# Nanobody swaps against a DUF2783 domain-containing protein

Target, a DUF2783 domain-containing protein: MPRATRNLRKTLDAVAENNETAAFDLMRAVEKLSDEVLRQRLLNTIHRLNQDAHELREARDAVERVSVKLA

Starting nanobody (numbered sequentially, not by an antibody scheme): EVQLVESGGGVVQPGRSLRLSCAASGFSVSGFSMHWVRQAPGKGLEWIGNIFSSGSTIYNPSLKSLVTISRDDSTNTLYLQMNSLRAEDTAIYYCARLYMLLPDGARGYWGKGTLVTVSS

Structure prediction before any mutation:
């Protein structure tokens, strides 16, 4: 497996982890909010971060499949 | 197919420790964020914490000093260590591979749960 491909997969996974960490931090903050408008906006942001992490891991797995074919 | 099977639950006395296991199949636990969640009788779901593919962990602040999540990649198994158990820790404990966690719900793969009863 090429080093560049291995490094790309690791980067995609690290960014997915960063998104999940941010989402967890926001969820803890949302629990303390009484401002319902801001609370709803942050819930939407948490949803996007979770969805992005999912998509990043799908891309990671897709890169692995391409590497297997080319090898 | 993705499967998660929790074990190690049972009746324990207050003040004791307990370690739960979650055997995973159909995927590598090291490739995903893995979570522990519990549900006390008549209550909603309470998130305990997670372990990232990197091995880093994040915990619910109210449980942080009482729990430790770990993973054994060679056996594809997730663990939850719980210390100083109290009656309020009585719950069904779930392991999960979640890709969407919201205050009103979570989506992903769940185990069936294992019951922990803390009782004298």
């Amino acid at each position: 497996m090429p080093r560049a491909t291995r490094n790309l997969r690791k980067t995609l996974d690290a960014v997915a982890e960063n998104n999940e960490t941010a989402a967890f931090d926001l969820m803890r903050a949302v629990e303390k909010l009484s401002d319902e408008v801001l609370r709803q906006r942050l819930l939407n942001t948490i949803h996007r971060l979770n969805q992005d992490a999912h998509e990043l891991r799908e891309a990671r797995d897709a890169v692995e499949r391409v590497s297997v074919k080319l090898a | 197919e993705v499967q998660l099977v929790e074990s190690g639950g049972g009746v324990v006395q207050p003040g004791r420790s307990l370690r739960l296991s979650c055997a995973a199949s159909g995927f590598s636990v090291s490739g995903f964020s893995m979570h522990w969640v519990r549900q006390a009788p008549g209550k909603g779901l309470e998130w305990i914490g997670n372990i990232f593919s990197s091995g880093s962990t994040i915990y619910n602040p109210s449980l942080k000093s009482l729990v430790t999540i770990s993973r054994d990649d060679s056996t594809n198994t997730l663990y939850l260590q719980m210390n100083s158990l109290r009656a309020e820790d009585t719950a069904i404990y779930y392991c999960a591979r979640l890709y969407m966690l919201l205050p009103d719900g979570a989506r992903g793969y769940w185990g069936k749960g294992t019951l922990v009863t803390v009782s004298s």

All structures and binding effects here are computed estimates that would need confirming at the bench.

## Candidate 1: G31→D

The starting nanobody was the first reference. It had no reliable pose on the target, so G31, in its CDR1, had no assignable contacts. G31→D likely made it a looser binder, and the swap was dropped. The pose stayed uncertain, leaving no way to tell whether added charge or reduced backbone freedom mattered.

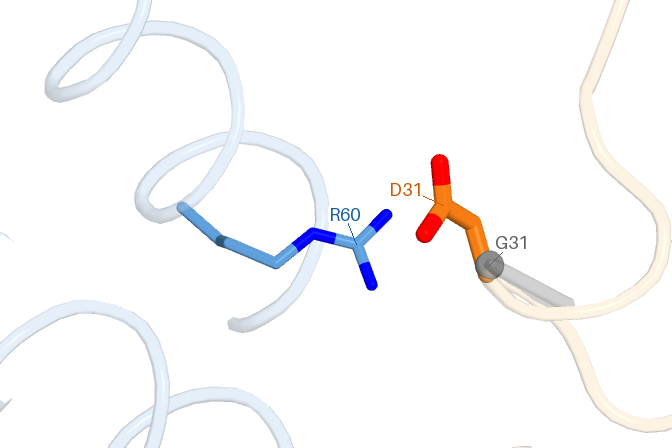
Binder G31→D near target R60, with the old residue in gray, the new one in orange and the target's residues in blue. Dashes in these pictures mark polar contacts in a single prediction; the description keeps to bonds found in a majority of the models.

## Candidate 2: I58→V

This swap trimmed a carbon from binder I58, a CDR2 residue with no known partner. The prediction marked it as a worse binder than the reference, so isoleucine stayed. Valine offers less hydrophobic surface, but there was no dependable pose to connect that to the result.

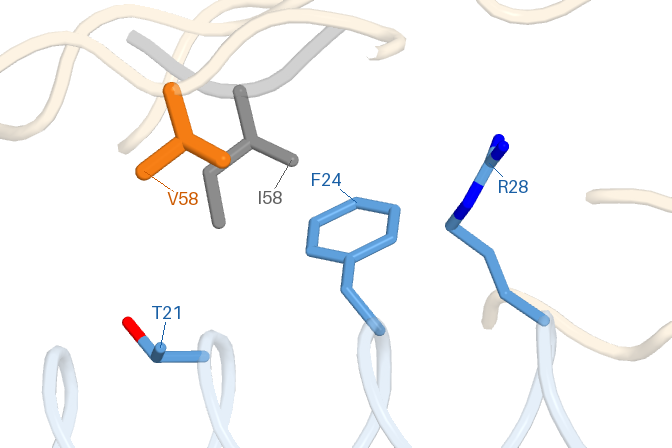
Binder I58→V with target T21, F24 and R28.

## Candidate 3: S56→R and Y99→P

The binder took a positive charge in CDR2 and a proline in CDR3, at positions whose contacts were unresolved. Probably, the pair left it binding less tightly than the reference, and neither swap was kept. No clear pose emerged. Proline can distort a loop, but the arginine could equally have been responsible.

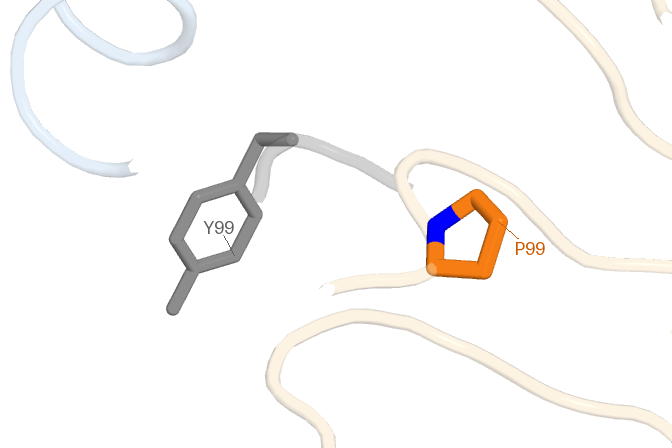
Binder Y99→P, with the old binder overlaid on the new pose and no target residue near enough to draw.

## Candidate 4: L101→G

L101→G removed a hydrophobic side chain from the binder's CDR3, which had no settled place on the target. Predicted binding moved downward from the reference, and leucine was retained. The variant could not be placed reliably either. A floppier loop with less surface to bury is one possible explanation.

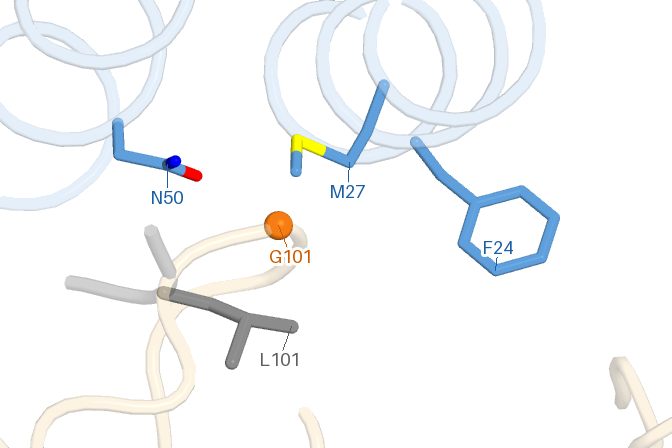
Binder L101→G beside target F24, M27 and N50.

## Candidate 5: Y99→F and L101→G

Here the same glycine came with removal of the hydroxyl from binder Y99, again without known contacts for either CDR3 residue. The result was likely a looser binder than the reference and was set aside. Its pose remained unclear. Since L101→G had already lost alone, this said little about phenylalanine at 99.

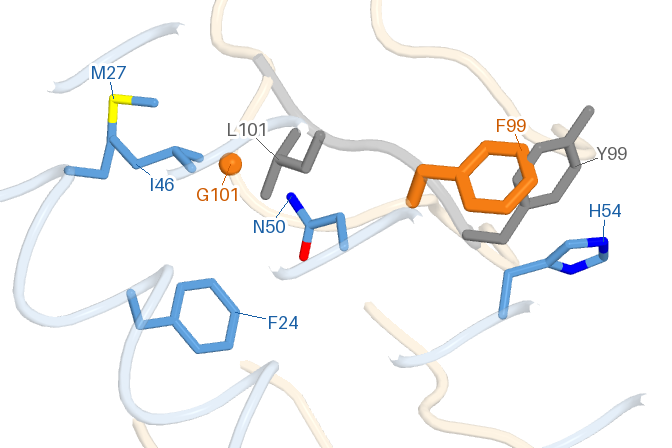
Binder Y99→F and L101→G with target F24, M27, I46, N50 and H54.

## Candidate 6: F52→Y

This swap added a hydroxyl to binder F52 in CDR2, a ring with no established partner. It came out as probably a worse binder, so the reference stood. A hydroxyl is costly to bury without a hydrogen bond, though the pose was too doubtful to show whether that applied.

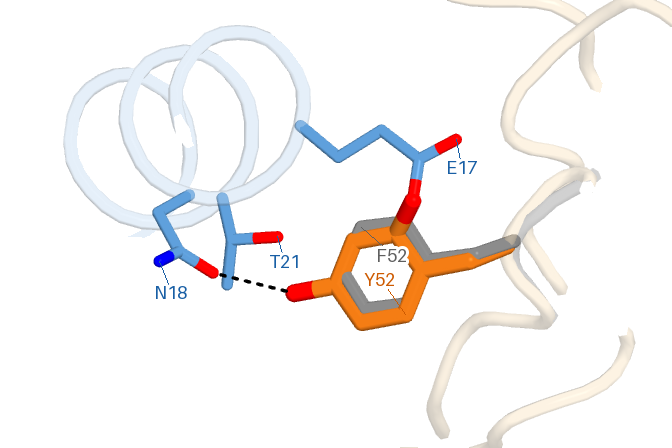
Binder F52→Y near target E17, N18 and T21, with the old binder overlaid on the new pose.

## Candidate 7: F52→Q

The same unplaced binder ring was exchanged for a flexible, polar amide. That probably left the nanobody holding the target less tightly than the reference did, and F52 stayed. There was still no trustworthy pose, but tyrosine and glutamine both losing hinted at a preference for a nonpolar side chain.

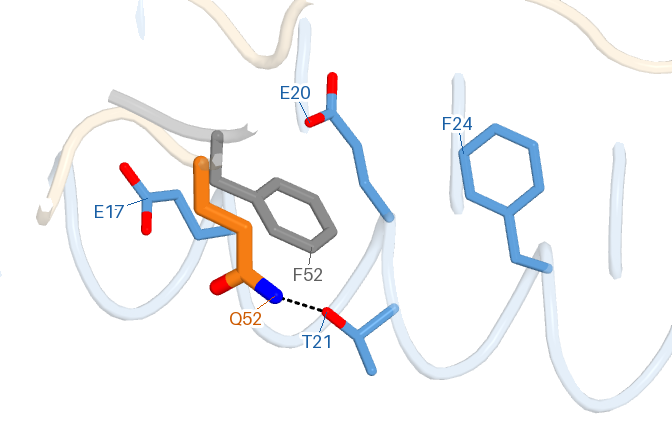
Binder F52→Q with target E17, E20, T21 and F24.

## Candidate 8: S53→R

Binder S53, a small CDR2 residue with undetermined contacts, became a long, positively charged arginine. The computed direction for binding was downward, and the reference was unchanged. Arginine needs room and a well-placed partner, and the uncertain pose could not show whether it had either.

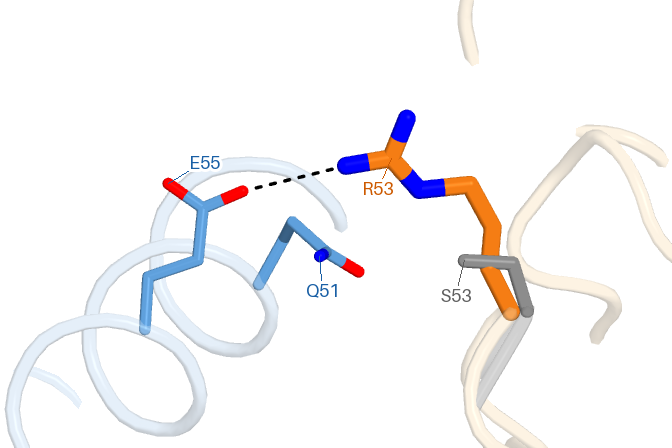
Binder S53→R near target Q51 and E55, with the old binder overlaid on the new pose.

## Candidate 9: F52→M and S54→D

These swaps put a flexible hydrophobic chain and an acid into the binder's CDR2, replacing residues without defined partners. Together they likely made a looser binder than the reference, and both were discarded. No firm pose appeared, and losing the ring could not be separated from adding the charge.

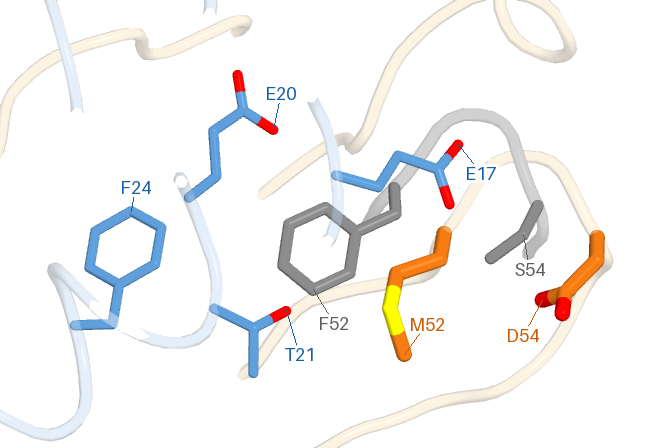
Binder F52→M and S54→D with target E17, E20, T21 and F24.

## Candidate 10: H35→L

Binder H35, at the end of CDR1, had no identifiable target contact when it was changed to leucine. The verdict was probably a worse binder than the reference, so histidine remained. The pose was again unresolved. This position often supports neighboring loops in antibody domains, so the effect may have been indirect.

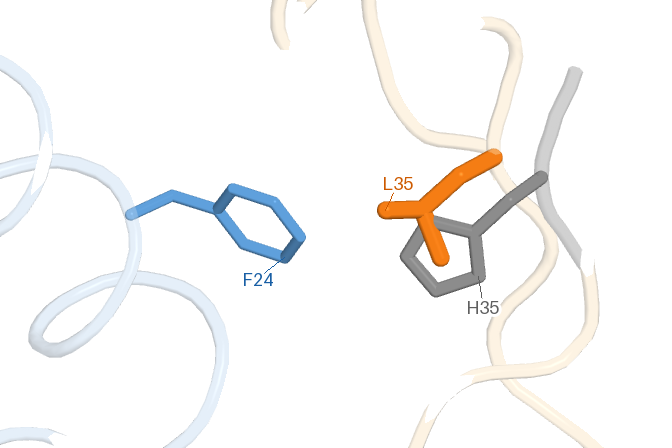
Binder H35→L with target F24.

## Candidate 11: G105→Y

G105→Y put a large aromatic residue in place of a binder CDR3 glycine with no known contacts. Probably, it left the nanobody binding the target far more tightly, and this became the reference.

The complex now had a credible pose, yet binder Y105 made no consistent contact with the target, so direct contacts did not explain the gain. Tyrosine may have restricted the loop or supported it from within the nanobody, helping other residues reach the target.

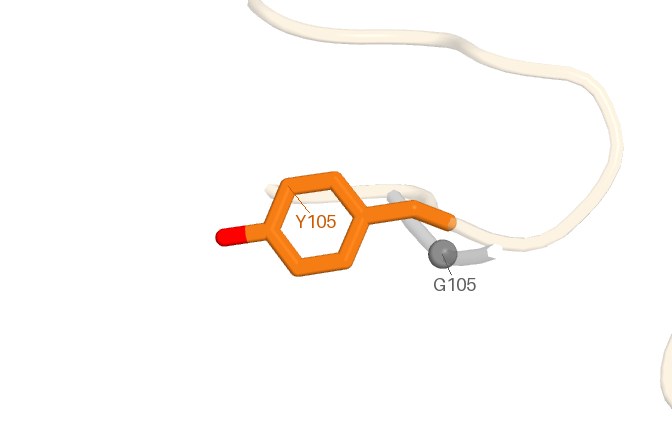
Binder G105→Y, with no target residue close enough to show.

## Candidate 12: S56→N

Binder S56 in CDR2 only grazed target E17 before it was swapped for asparagine. Predicted binding moved upward, and N56 joined Y105 in the reference.

The new amide formed a hydrogen bond to target E17, and binder I58 gained contact with target T21. Asparagine reaches farther than serine, which plausibly let it donate to the carboxylate and settle CDR2 against the helix.

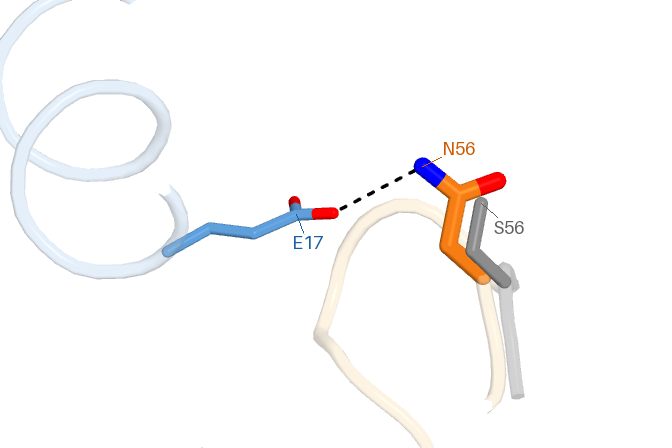
Binder S56→N next to target E17.

## Candidate 13: I58→R and L101→F

In the reference, binder I58 rested against target T21 and F24. Binder L101 lay against target F24 and M27, with its backbone hydrogen-bonded to target N50. Swapping them for arginine and phenylalanine likely made a far looser binder, and neither was carried forward.

Binder R58 formed a salt bridge with target D25 but also sat near the like charge of target R28. Binder F101 kept only the contact with target M27. Elsewhere, binder L102 lost target H47, while binder S33 gained a hydrogen bond to target E20. The new polar interactions apparently did not make up for lost packing and possible repulsion, though the blame could not be divided between the swaps.

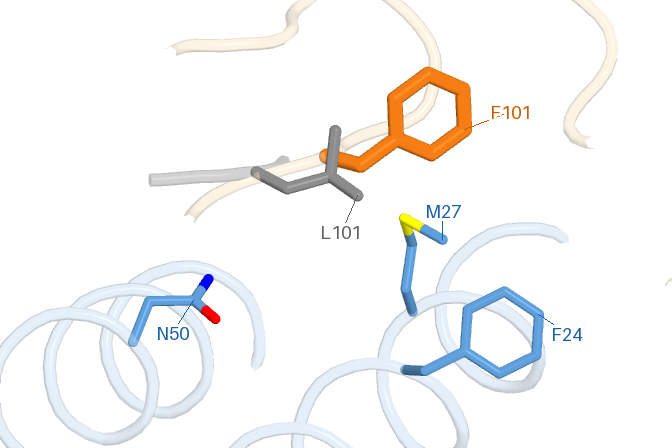
Binder L101→F with target F24, M27 and N50.

## Candidate 14: S33→I

Binder S33 in CDR1 made only light contact with target E20 and R57. With isoleucine there, the design was rated probably a much worse binder than the reference, and serine stayed. The pose was no longer reliable. A branched hydrophobic group may have been too bulky and too nonpolar beside those charged residues, so light contact need not mean spare room.

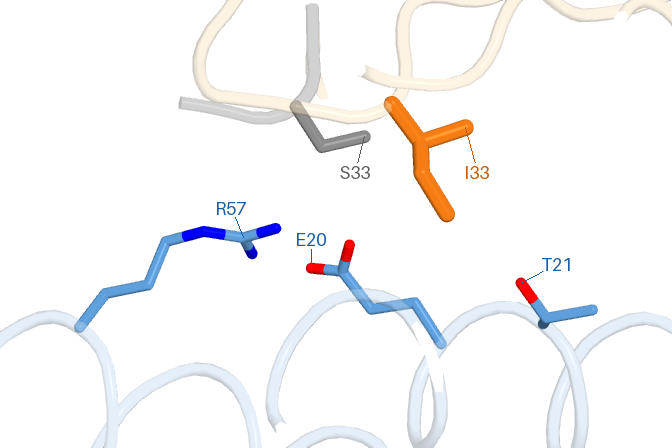
Binder S33→I among target E20, T21 and R57.

## Candidate 15: L101→G

This swap was now made in a reference where binder L101 had defined partners: target F24 and M27 for packing, and target N50 for its backbone. Glycine probably left the nanobody binding far less tightly, and it was rejected. The defined pose disappeared, which suggested that leucine helped anchor CDR3 on this hydrophobic patch.

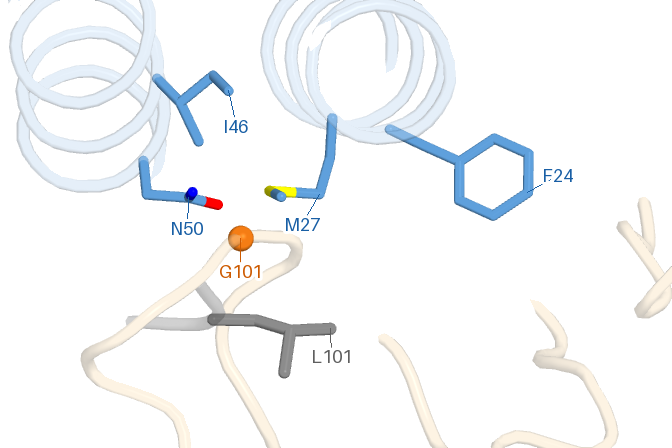
Binder L101→G with target F24, M27, I46 and N50.

## Candidate 16: L101→Y

Tyrosine replaced the binder leucine that sat against target F24 and M27. Computed binding fell steeply from the reference, which kept L101.

Binder Y101 still met target M27 and preserved the backbone hydrogen bond to target N50. However, it lost target F24, and binder L102 came away from target H47. Those losses also appeared in the candidate carrying F101, suggesting that an aromatic ring fitted poorly here and displaced its neighbor.

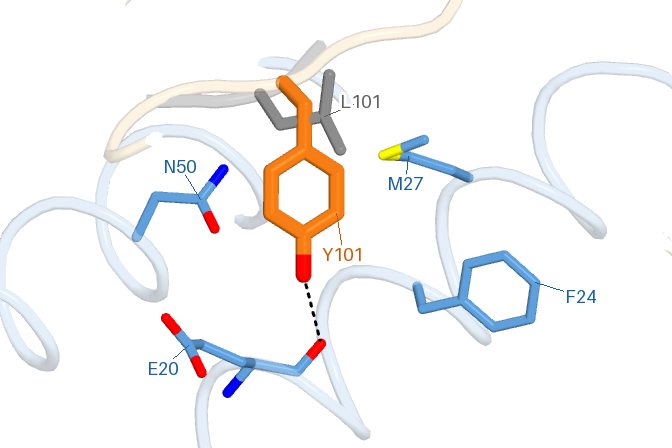
Binder L101→Y with target E20, F24, M27 and N50.

## Candidate 17: M100→F and L102→F

In the binder's CDR3, M100 lay along target H47, N50 and Q51, while L102 pressed against target I46 and H47. Changing both to phenylalanine likely made a far looser binder than the reference, and both swaps were dropped. No dependable pose remained. Rigid rings may have followed the helix surface less well than the original chains, although either swap alone could have caused the loss.

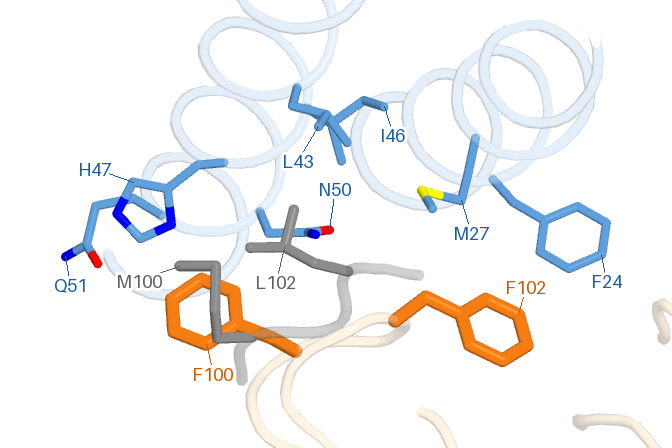
Binder M100→F and L102→F with target F24, M27, L43, I46, H47, N50 and Q51.

## Candidate 18: L101→S

A small polar serine took the place of binder L101, the partner of target F24 and M27. This was probably a much worse binder, and the reference held. The pose became uncertain, as it had with glycine. With smaller and larger replacements both losing, the patch seemed to favor leucine's size and shape as well as its hydrophobicity.

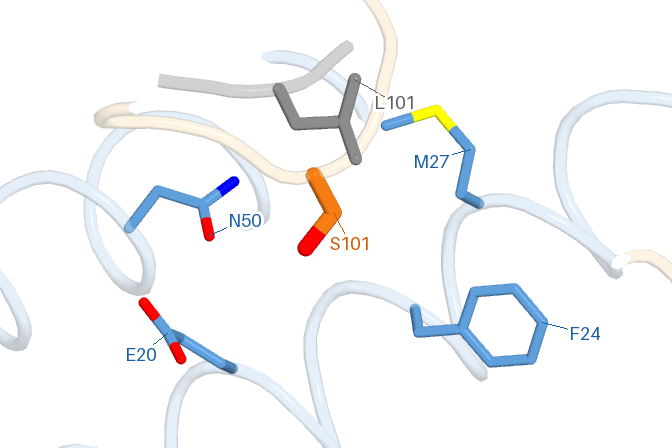
Binder L101→S with target E20, F24, M27 and N50.

## Candidate 19: G31→S and S53→V

Binder G31 in CDR1 hydrogen-bonded through its backbone to target R60, and binder S53 in CDR2 hydrogen-bonded to target D13. Probably, swapping them for serine and valine left the nanobody binding more tightly, and the pair entered the reference.

Binder S31 kept the backbone bond to target R60, while binder V53 only brushed target D13, E17 and R57. The gains lay nearby: binder S33 hydrogen-bonded to target E20, binder F52 met target F24, and the backbone of binder S54 bonded to target E17. In exchange, binder N56 lost its bond to target E17 and binder I58 lost its packing against target T21. The loops seem to have reseated, but neither swap was tested alone, so neither can take the credit.

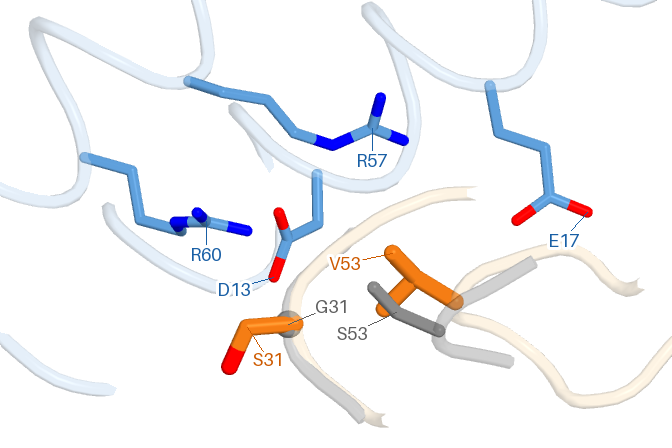
Binder G31→S and S53→V with target D13, E17, R57 and R60.

## The design with G31→S, S53→V, S56→N and G105→Y

Candidate 19 was the best overall, with a confidently modelled interface and far better predicted binding than the start.

Its sequence: EVQLVESGGGVVQPGRSLRLSCAASGFSVSSFSMHWVRQAPGKGLEWIGNIFVSGNTIYNPSLKSLVTISRDDSTNTLYLQMNSLRAEDTAIYYCARLYMLLPDYARGYWGKGTLVTVSS

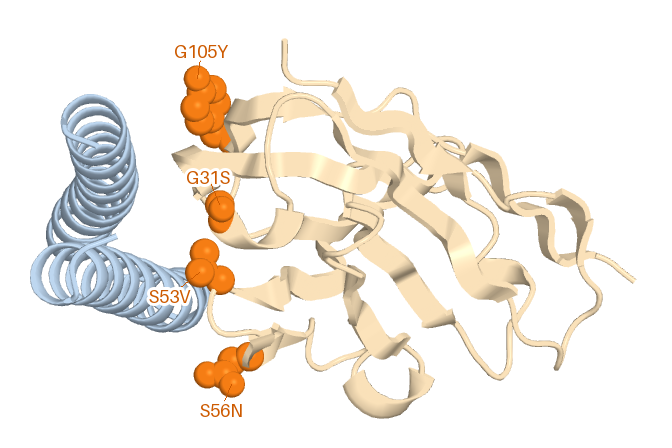
The whole final complex, with the target in pale blue, the binder in pale orange and side chains that differ from the start as orange spheres.

## What this target wants from a binder

The predictions favored a nonpolar CDR3 fitted closely to the target's helices. Binder L101 covered target F24 and M27 and bonded through its backbone to target N50. Around it, binder M100 met target H47, N50 and Q51, binder L102 met target I46 and H47, binder P103 met target M27 and L43, and binder Y99 met target H54. Leucine was preferred at 101, with non-aromatic hydrophobic neighbors. Tyrosine was strongly favored over glycine at 105, perhaps for loop support.

Target F24 was also contacted by the binder's framework W47 and CDR2 residues N50 and F52, with phenylalanine the preferred residue at 52. The charged part of the site was served by small polar residues: binder S33 bonded to target E20, binder S54 to target E17, and the backbones of binder S31 and Y59 to target R60 and R28, respectively. Asparagine at 56 was favored, although its hydrogen bond did not persist, and so was S31 paired with V53.

The predictions argued against shrinking binder L101 or making it aromatic, putting hydrophobic bulk at 33, making 52 more polar, or placing rings at both 100 and 102. Every candidate that introduced a charged residue also lost, though most had uncertain poses or a second swap. The modelled preference was for preserving the close fit around target F24 and M27, with small hydrogen-bonding residues facing the charges beside it.